# Binding an acidic, partly hydrophobic face of an acyl carrier protein

A surface that mixes exposed hydrophobic side chains with carboxylates poses a chemical problem. Its nonpolar groups are best shielded from water, while its charges are costly to bury unless they find a partner. The target here, an acyl carrier protein from Streptomyces, offered such a surface along a helix and its neighboring loops.

Target sequence: MTATYEDVYRLIQGTLTDTFQVPAQDVRPDAAISTLELDSLAVAELTVMLSEQLGVAVIEGAVTAETTLAEFAQQIESAATGQDSAGHLENR

The starting design was a minibinder of 87 residues: SLEKEIVRKLRKISPRGAEEVERLFRRGASREEVLRVLYRLLREVKTRKEARELIRIIIELARSMGIELSDEEVPKLYKDALKRIAQ

Predicted structure:
Amino acid sequence: MTATYEDVYRLIQGTLTDTFQVPAQDVRPDAAISTLELDSLAVAELTVMLSEQLGVAVIEGAVTAETTLAEFAQQIESAATGQDSAGHLENR
Amino acid sequence: SLEKEIVRKLRKISPRGAEEVERLFRRGASREEVLRVLYRLLREVKTRKEARELIRIIIELARSMGIELSDEEVPKLYKDALKRIAQ
Repeated sequence: MTATYEDVYRLIQGTLTDTFQVPAQDVRPDAAISTLELDSLAVAELTVMLSEQLGVAVIEGAVTAETTLAEFAQQIESAATGQDSAGHLENR
Repeated sequence: SLEKEIVRKLRKISPRGAEEVERLFRRGASREEVLRVLYRLLREVKTRKEARELIRIIIELARSMGIELSDEEVPKLYKDALKRIAQ
């Protein structure tokens, strides 16, 4: 089964609230990731968790200070659906 | 103090490692020497939680030395630790 945008967004939302203790009211599609007070280790941990659960390579370097949670989810969903080139899941 | 906080946090991860670091601080060992011990301990952690907490200690000590680990280095430390744990 292929993850939808909504599946990805819900996974991001749950991980942020449950694992990283981000207040649920701050987890909105238009929130920039940089505003959630996550340090670089927390972002790395988040990307690893998402990569494992979704079977894609989630790369911290593609996330900018301005990337919103919706944009992040869409990037992940796009990678998961367009993904079968050999290089993406094998670490570049 | 920073040194007491580092030992306190490390005790929850590796009691033997905390004793080693505490002895180093007491004898006035350099922070570089302590940092090398922390990197060695990172290769021995058994859980993701331990890896996360130890990397936070490493970041804190490095900052006290004027060293800011980059946005590339921190993820690499974490991911490398996870690979070792998975074995």

All structures here were predicted, and every verdict on binding was computed from them rather than measured. Each variant was made from, and compared with, the best design up to that point, called the parent sequence.

In the starting model, the binder met the target with its fourth and fifth helices. From helix 4, Arg48, Arg52 and Arg56 formed salt bridges with target Glu52, Glu45 and Asp39, respectively, and Ile55 rested against target Leu41. From helix 5, Val74, Pro75, Tyr78, Lys79 and Leu82 covered a strip running through target Leu41, Ala44 and Val48, with Lys79 also pairing with target Glu60.

## The salt bridges and their neighbors

The first variant changed binder arginine 56 to lysine and lysine 79 to asparagine, and the result was a predicted loss. Lys56 still lay against target Leu41 but lacked the arginine's salt bridge to Asp39, so keeping the positive charge did not preserve the pairing. The short, neutral Asn79 gave up the bridge to target Glu60 and only grazed Val48. Nearby, binder Arg52 lost contact with target Leu41, as did binder Pro75 with target Glu60. The missing charge pairs were a plausible cause, though the cost could not be divided between the swaps.

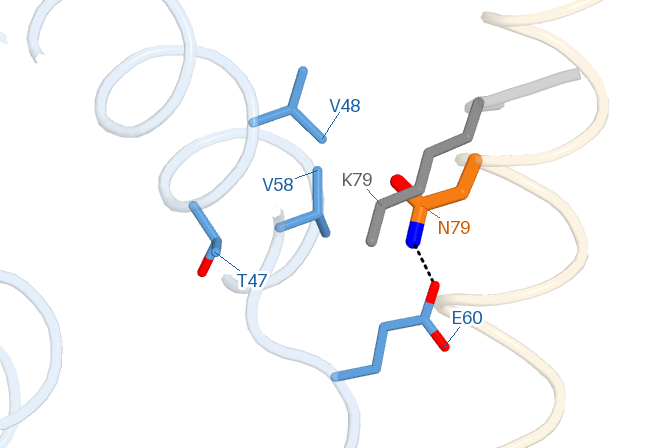
Binder lysine 79 to asparagine, with the old side chain in gray, the new one in orange, and target Thr47, Val48, Val58 and Glu60 in blue. These views use one predicted model apiece and draw its polar contacts as dashes; the text counts only contacts that most of the models share.

Swapping binder arginine 56 to isoleucine together with tyrosine 78 to lysine brought a large predicted loss. In the parent sequence, Arg56 had engaged target Asp39 and Leu41, while the Tyr78 ring spread over target Leu41, Ala44, Glu45 and Val48. The variant could not be placed reliably on the target, leaving its new contacts unknown. Isoleucine cannot form a salt bridge, and a flexible lysine is a poor imitation of a broad ring, so either swap could have contributed.

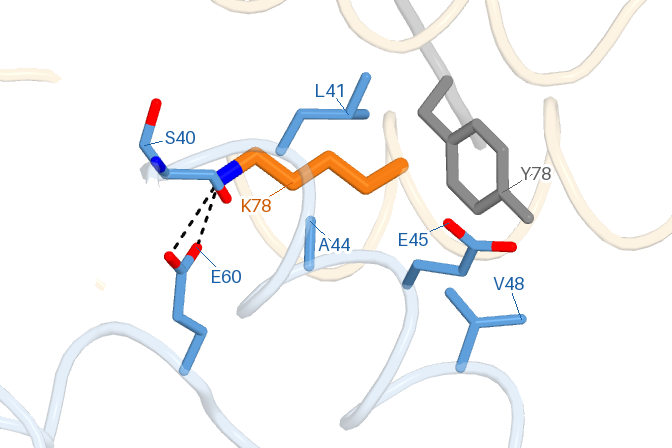
Binder tyrosine 78 to lysine, shown with target residues including Leu41, Ala44, Glu45 and Val48.

Changing binder arginine 48 to glycine and aspartate 71 to asparagine also gave a large predicted loss. Arg48 had paired with target Glu52, whereas Asp71 had only brushed target Ser40. No dependable arrangement of the complex emerged. Glycine removes the charged side chain and tends to destabilize helices, which made it the more obvious suspect, but neither swap was tested alone. The starting design remained the parent sequence.

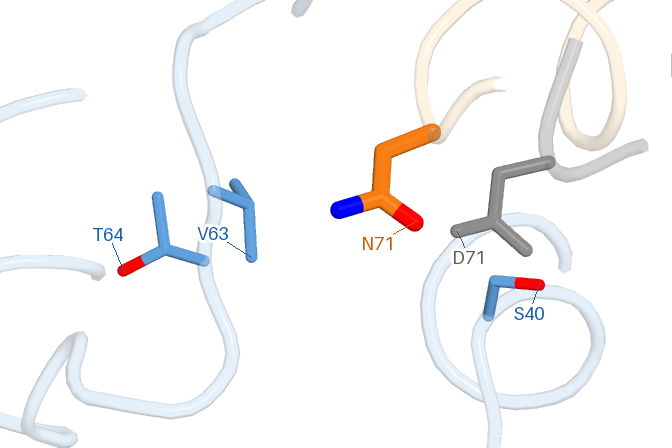
Binder aspartate 71 to asparagine, near target Ser40, Val63 and Thr64.

## Helix 5 and the strip around target Ala44

The next variant combined binder glutamate 72 to aspartate with proline 75 to leucine, for a predicted gain. Glu72 had made no steady contact, but the shorter Asp72 formed a hydrogen bond to the backbone of target Gly61. Where Pro75 had touched target Ala44 and Glu60, Leu75 reached Ala44, Thr47 and Val58. Binder Lys79 also shifted from target Val48 to Val58.

Leucine offers more nonpolar surface than proline and restores a backbone NH group, so it may have suited both the target patch and its own helix. The new hydrogen bond could equally have helped. Both swaps were carried forward into the parent sequence.

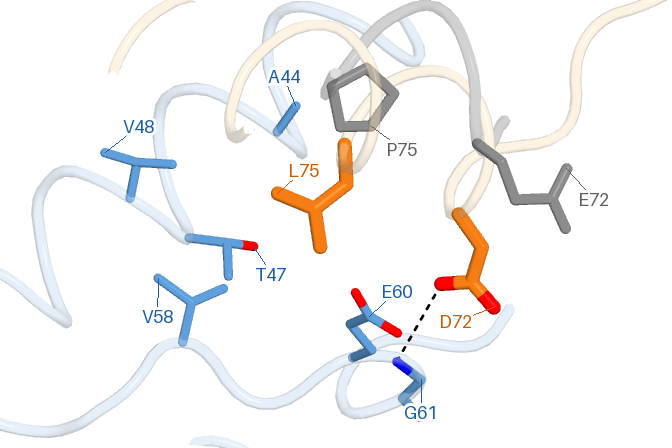
Binder proline 75 to leucine and glutamate 72 to aspartate, with target residues including Ala44, Thr47, Val58 and Gly61.

On its own, binder tyrosine 78 to leucine produced a large predicted loss. Leu78 touched the same target residues as the tyrosine had, namely Ala44, Glu45 and Val48, so the identity of the partners did not explain the result. Perhaps the flat ring covered them more fully, or its hydroxyl suited the polar edge of the patch. Hydrophobic character alone was evidently not enough.

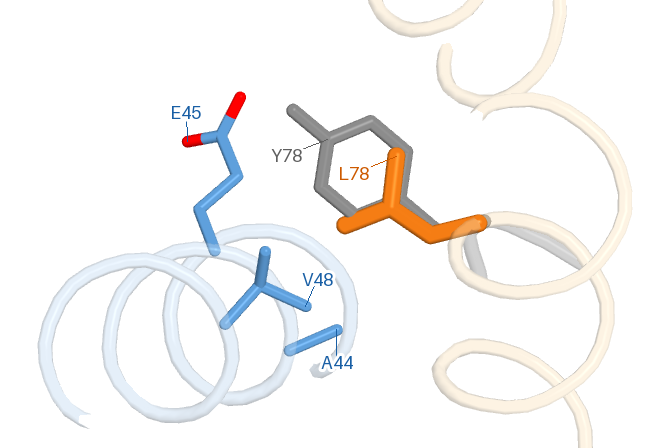
Binder tyrosine 78 to leucine, against target Ala44, Glu45 and Val48.

When binder tyrosine 78 to histidine was paired with lysine 79 to asparagine, the predicted loss was again large. The swaps removed both the tyrosine lying over target Ala44, Glu45 and Val48 and the lysine that touched target Val58 and bridged to Glu60. The variant's placement was too uncertain to show what replaced those contacts. Histidine's smaller, more polar ring may have covered the strip poorly, although the second swap clouded that reading.

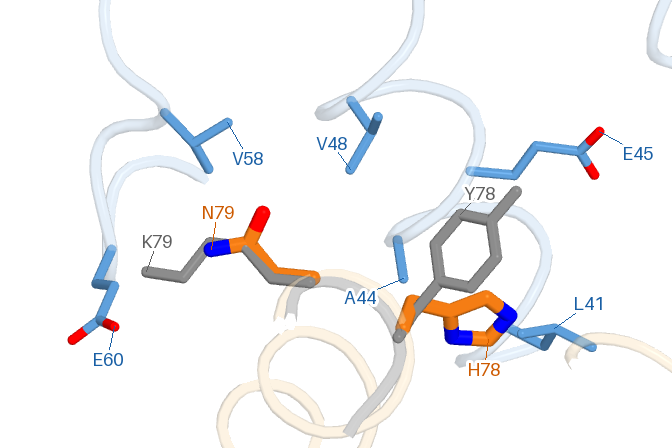
Binder tyrosine 78 to histidine and lysine 79 to asparagine, overlaid on the parent's pose near target Ala44, Glu45, Val48, Val58 and Glu60.

## Helix 4 against target Leu41

The single swap of binder isoleucine 55 to lysine led to a large predicted loss. Ile55 had made a nonpolar contact with target Leu41, and with lysine in its place no binding geometry could be trusted. A positive charge might seem attractive against an acidic protein, but the local partner here was a hydrocarbon side chain, which could not compensate an ammonium group for losing water.

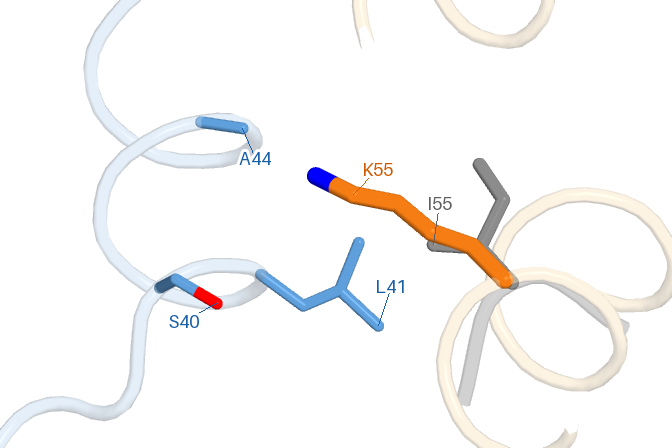
Binder isoleucine 55 to lysine, superimposed on the parent's pose beside target Ser40, Leu41 and Ala44.

Binder isoleucine 55 to tyrosine likewise came out as a large predicted loss. Again the complex had no well-defined arrangement. Tyrosine is uncharged, so charge could not account for both results at this position. A reading that fitted both was that the space beside target Leu41 called for a compact, wholly nonpolar side chain. The parent sequence kept Ile55.

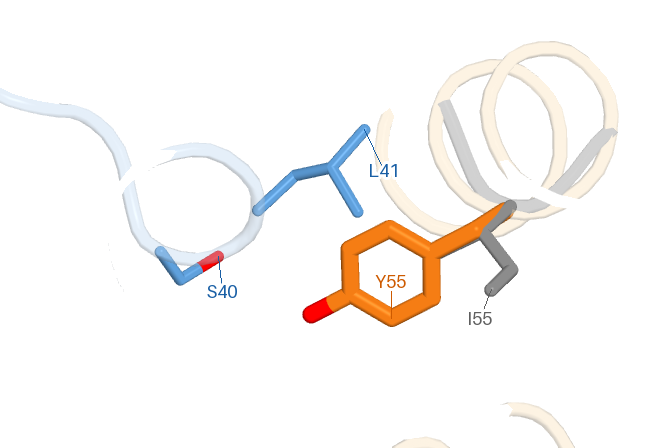
Binder isoleucine 55 to tyrosine, placed in the parent's pose next to target Ser40 and Leu41.

## The target's Val58 loop and the flanks of its helix

Replacing binder lysine 79 with isoleucine left predicted binding essentially unchanged. Ile79 kept the contact with target Val58 while giving up the salt bridge to Glu60. Either that bridge contributed little, as is common for ion pairs exposed to water, or the more hydrophobic side chain made up for it. The swap was not carried forward.

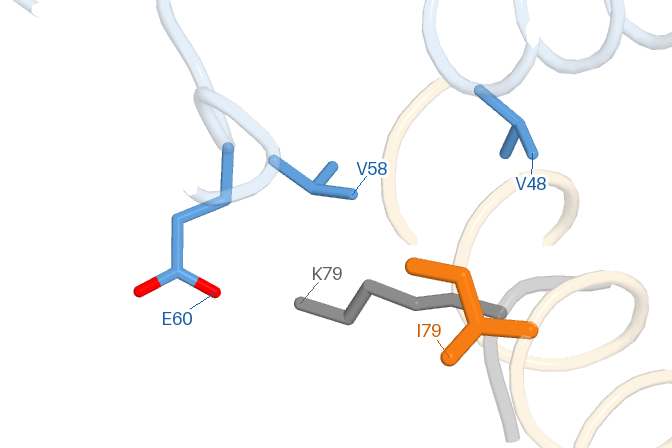
Binder lysine 79 to isoleucine, with target Val48, Val58 and Glu60.

A variant carrying binder arginine 56 to leucine and leucine 75 to methionine showed a large predicted loss. In the model of this parent sequence, Arg56 leaned on target Leu41, and Leu75 sat among target Ala44, Thr47 and Val58. Both replacements could in principle make nonpolar contacts, yet no reliable complex was obtained. Removing a positive charge near an acidic surface may have mattered, as may exchanging a branched side chain for a more flexible one.

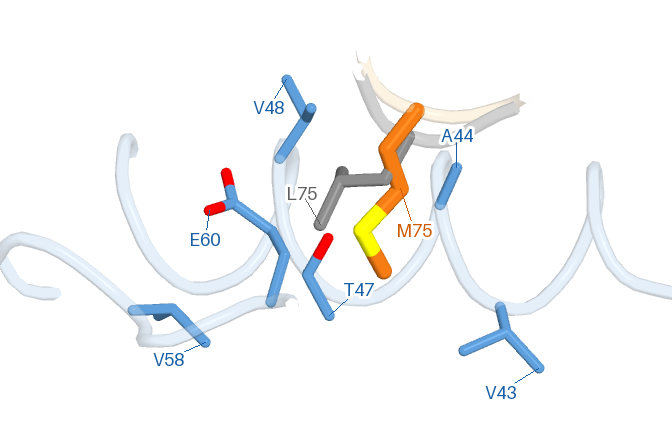
Binder leucine 75 to methionine, among target residues including Ala44, Thr47, Val58 and Glu60.

Together, binder isoleucine 59 to methionine and lysine 79 to leucine yielded a predicted gain. On helix 4, Ile59 had only skimmed target Ser40 and Leu41, and Met59 stayed just as peripheral while also approaching Asp39. Leu79 held the contact with target Val58 without the bridge to Glu60. Elsewhere, binder Asp71 acquired a hydrogen bond to target Ser40, and binder Leu75 lost its contact with target Thr47.

Leucine favors helices and suits a valine partner, and a small resettling of the interface may have allowed the new hydrogen bond. Neither swap could be credited separately, and both entered the parent sequence.

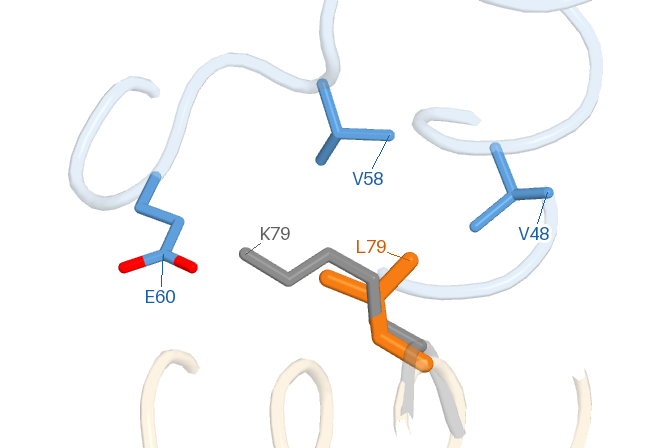
Binder lysine 79 to leucine, beside target Val48, Val58 and Glu60.

With binder arginine 56 changed to glutamate and leucine 75 to isoleucine, a large predicted loss followed. In the updated parent sequence, Arg56 bridged to target Asp39 and touched Leu41, while Leu75 met target Ala44, Val58 and Glu60. The variant's position on the target was unresolved. Glutamate would be expected to repel Asp39, and isoleucine, which branches closer to the backbone, might not have filled the space as leucine did.

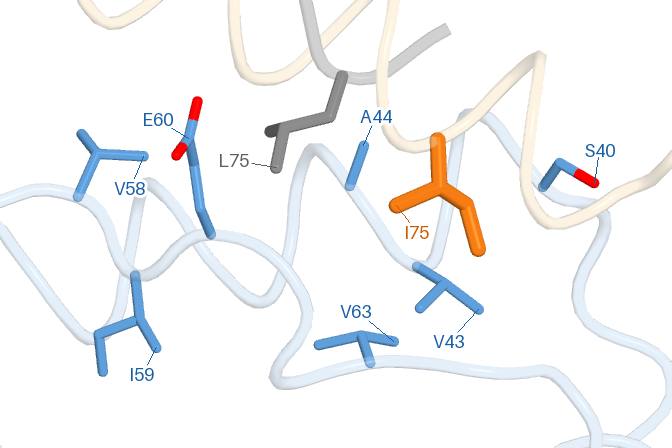
Binder leucine 75 to isoleucine, with target residues including Val43, Ala44, Val58 and Glu60.

Binder arginine 48 to phenylalanine, combined with tyrosine 78 to phenylalanine, resulted in a large predicted loss. No convincing complex was modelled. Phe48 could not reproduce the salt bridge to target Glu52, while Phe78 retained the ring that had covered target Ala44, Glu45 and Val48 but lacked its hydroxyl. Because Arg48 was removed at the same time, this variant did not establish that the hydroxyl was needed.

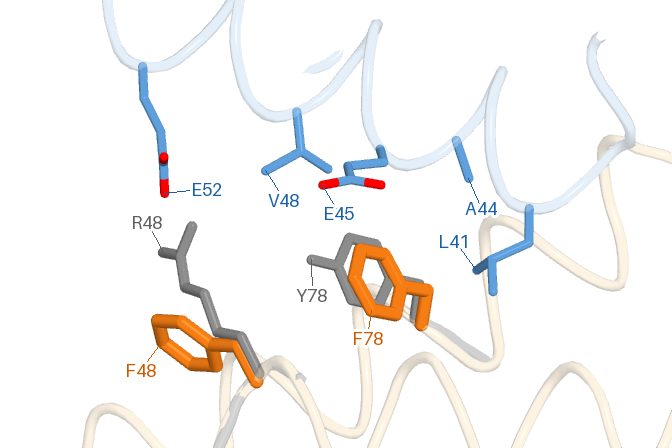
Binder tyrosine 78 to phenylalanine and arginine 48 to phenylalanine, overlaid on the parent's pose with target Leu41, Ala44, Glu45, Val48 and Glu52.

## Around target Ser40, Leu41 and Gly61

The single swap of binder aspartate 71 to glutamine led to a predicted gain. Asp71 had formed a hydrogen bond with target Ser40. Gln71 bonded to the backbone of that serine and also nestled against both Ser40 and Val43. Its extra length probably let it combine polar and nonpolar contacts, and shedding a negative charge near an acidic target may also have helped. Here the effect belonged to one swap, which joined the parent sequence.

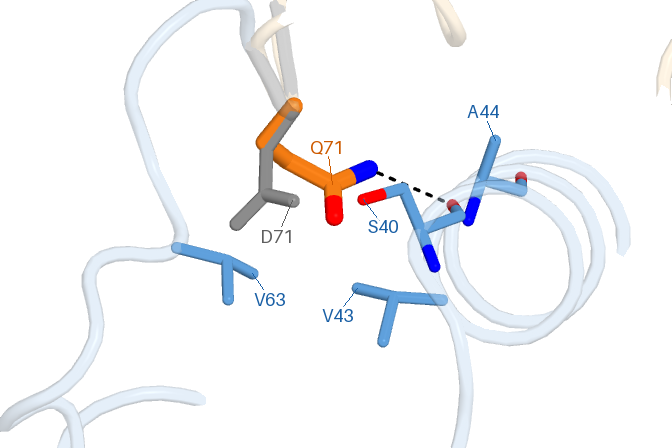
Binder aspartate 71 to glutamine, near target Ser40, Val43, Ala44 and Val63.

Changing binder isoleucine 55 to glutamate and aspartate 72 to glutamate caused a large predicted loss. The original residues had supplied a nonpolar contact with target Leu41 and a hydrogen bond to the backbone of target Gly61, respectively, and the variant could not be positioned with any certainty. A carboxylate beside Leu41 would be unfavorable, in keeping with the earlier swaps of Ile55, although Glu72 may have added to the cost.

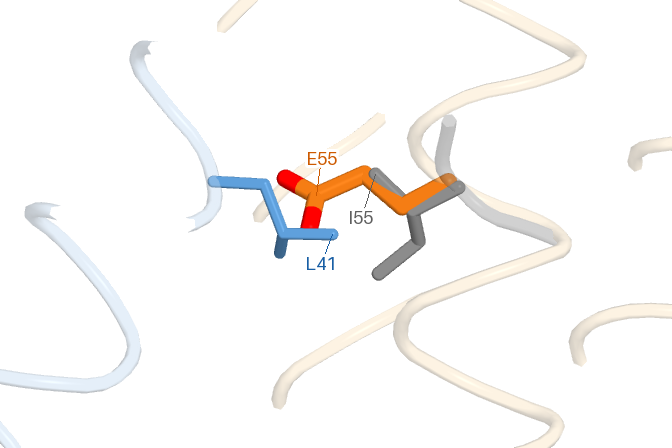
Binder isoleucine 55 to glutamate, superimposed on the parent's pose beside target Leu41.

Swapping binder glutamine 71 to aspartate and aspartate 72 to glutamate restored the starting residues at both positions and gave a predicted loss. Asp71 still formed a hydrogen bond to target Ser40 but lacked glutamine's close fit against Ser40 and Val43. Glu72 touched target Gly61 without bonding to its backbone. Hydrogen bonds depend on distance and angle, so one added methylene may have misaligned the carboxylate. However, undoing the Gln71 swap could have explained the decline by itself.

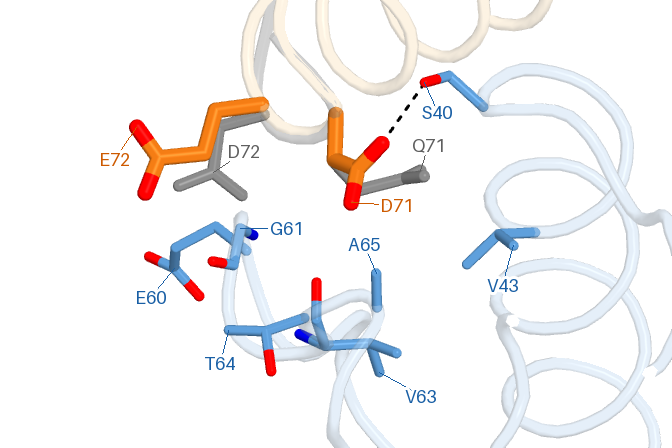
Binder glutamine 71 to aspartate and aspartate 72 to glutamate, with target residues including Ser40, Val43 and Gly61.

For binder arginine 52 to methionine with arginine 56 to lysine, the outcome was a predicted loss. Met52 still lay against target Leu41 and Glu45, and Lys56 against Leu41, but the salt bridges to target Glu45 and Asp39 were gone. Since the other contacts of these residues survived, the charge pairs were the likely difference. Arginine's long reach and broad guanidinium group may have let it meet a carboxylate while its stem covered the leucine. Neither swap was kept.

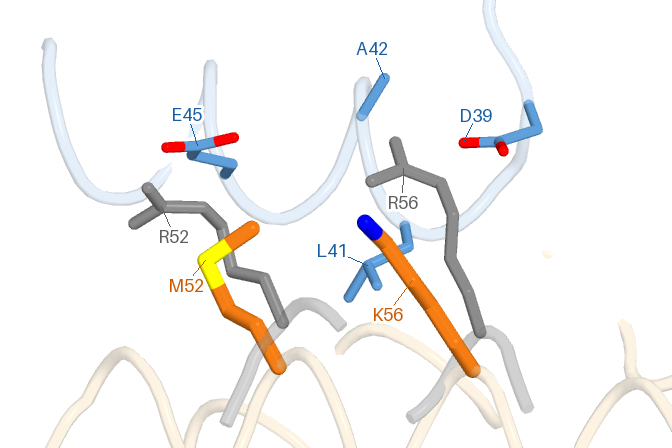
Binder arginine 52 to methionine and arginine 56 to lysine, with target Asp39, Leu41, Ala42 and Glu45.

## The interface as a whole

The best design overall carried isoleucine 59 to methionine, aspartate 71 to glutamine, glutamate 72 to aspartate, proline 75 to leucine and lysine 79 to leucine. It showed a large predicted gain over the starting design, and its interface was modelled with confidence.

Final sequence: SLEKEIVRKLRKISPRGAEEVERLFRRGASREEVLRVLYRLLREVKTRKEARELIRIIMELARSMGIELSQDEVLKLYLDALKRIAQ

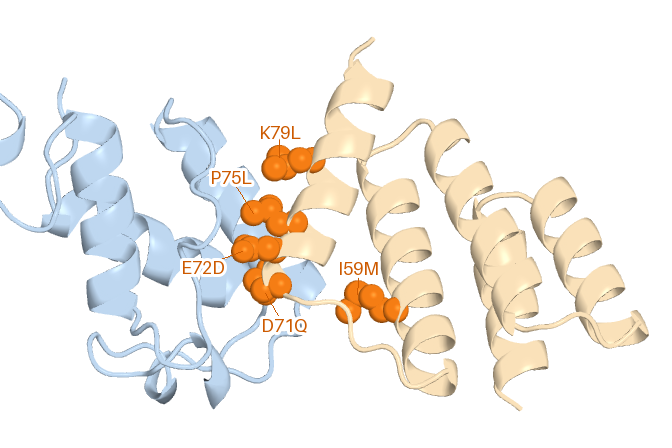
The whole final complex, with the target in pale blue, the binder in pale orange and the side chains that differ from the start as orange spheres.

The predictions favored a binder that covered the target's hydrophobic strip and paired with the acids along one side. On binder helix 4, that meant a compact, nonpolar Ile55 against target Leu41, with arginines at 48, 52 and 56 facing target Glu52, Glu45 and Asp39. Support for the arginines came only from variants with paired swaps.

On binder helix 5, the models favored tyrosine at 78 over target Ala44, Glu45 and Val48, and leucines at 75 and 79 toward target Val58. A positive charge at 79 appeared dispensable. Binder Val74 and Leu82 completed the nonpolar face but were never varied, and Met59 had no separately established role. The preferred polar contacts came from glutamine at 71 and, less certainly, aspartate at 72, which reached the target backbone at Ser40 and Gly61.

The changes to avoid, on these predictions, were a charged or bulky aromatic residue at binder position 55, leucine in place of Tyr78, and combinations that removed that tyrosine or an interface arginine. Even lysine at 56 failed to reproduce arginine's modelled salt bridge, which suggested that this target called for the appropriate reach and shape at each position as well as the appropriate charge.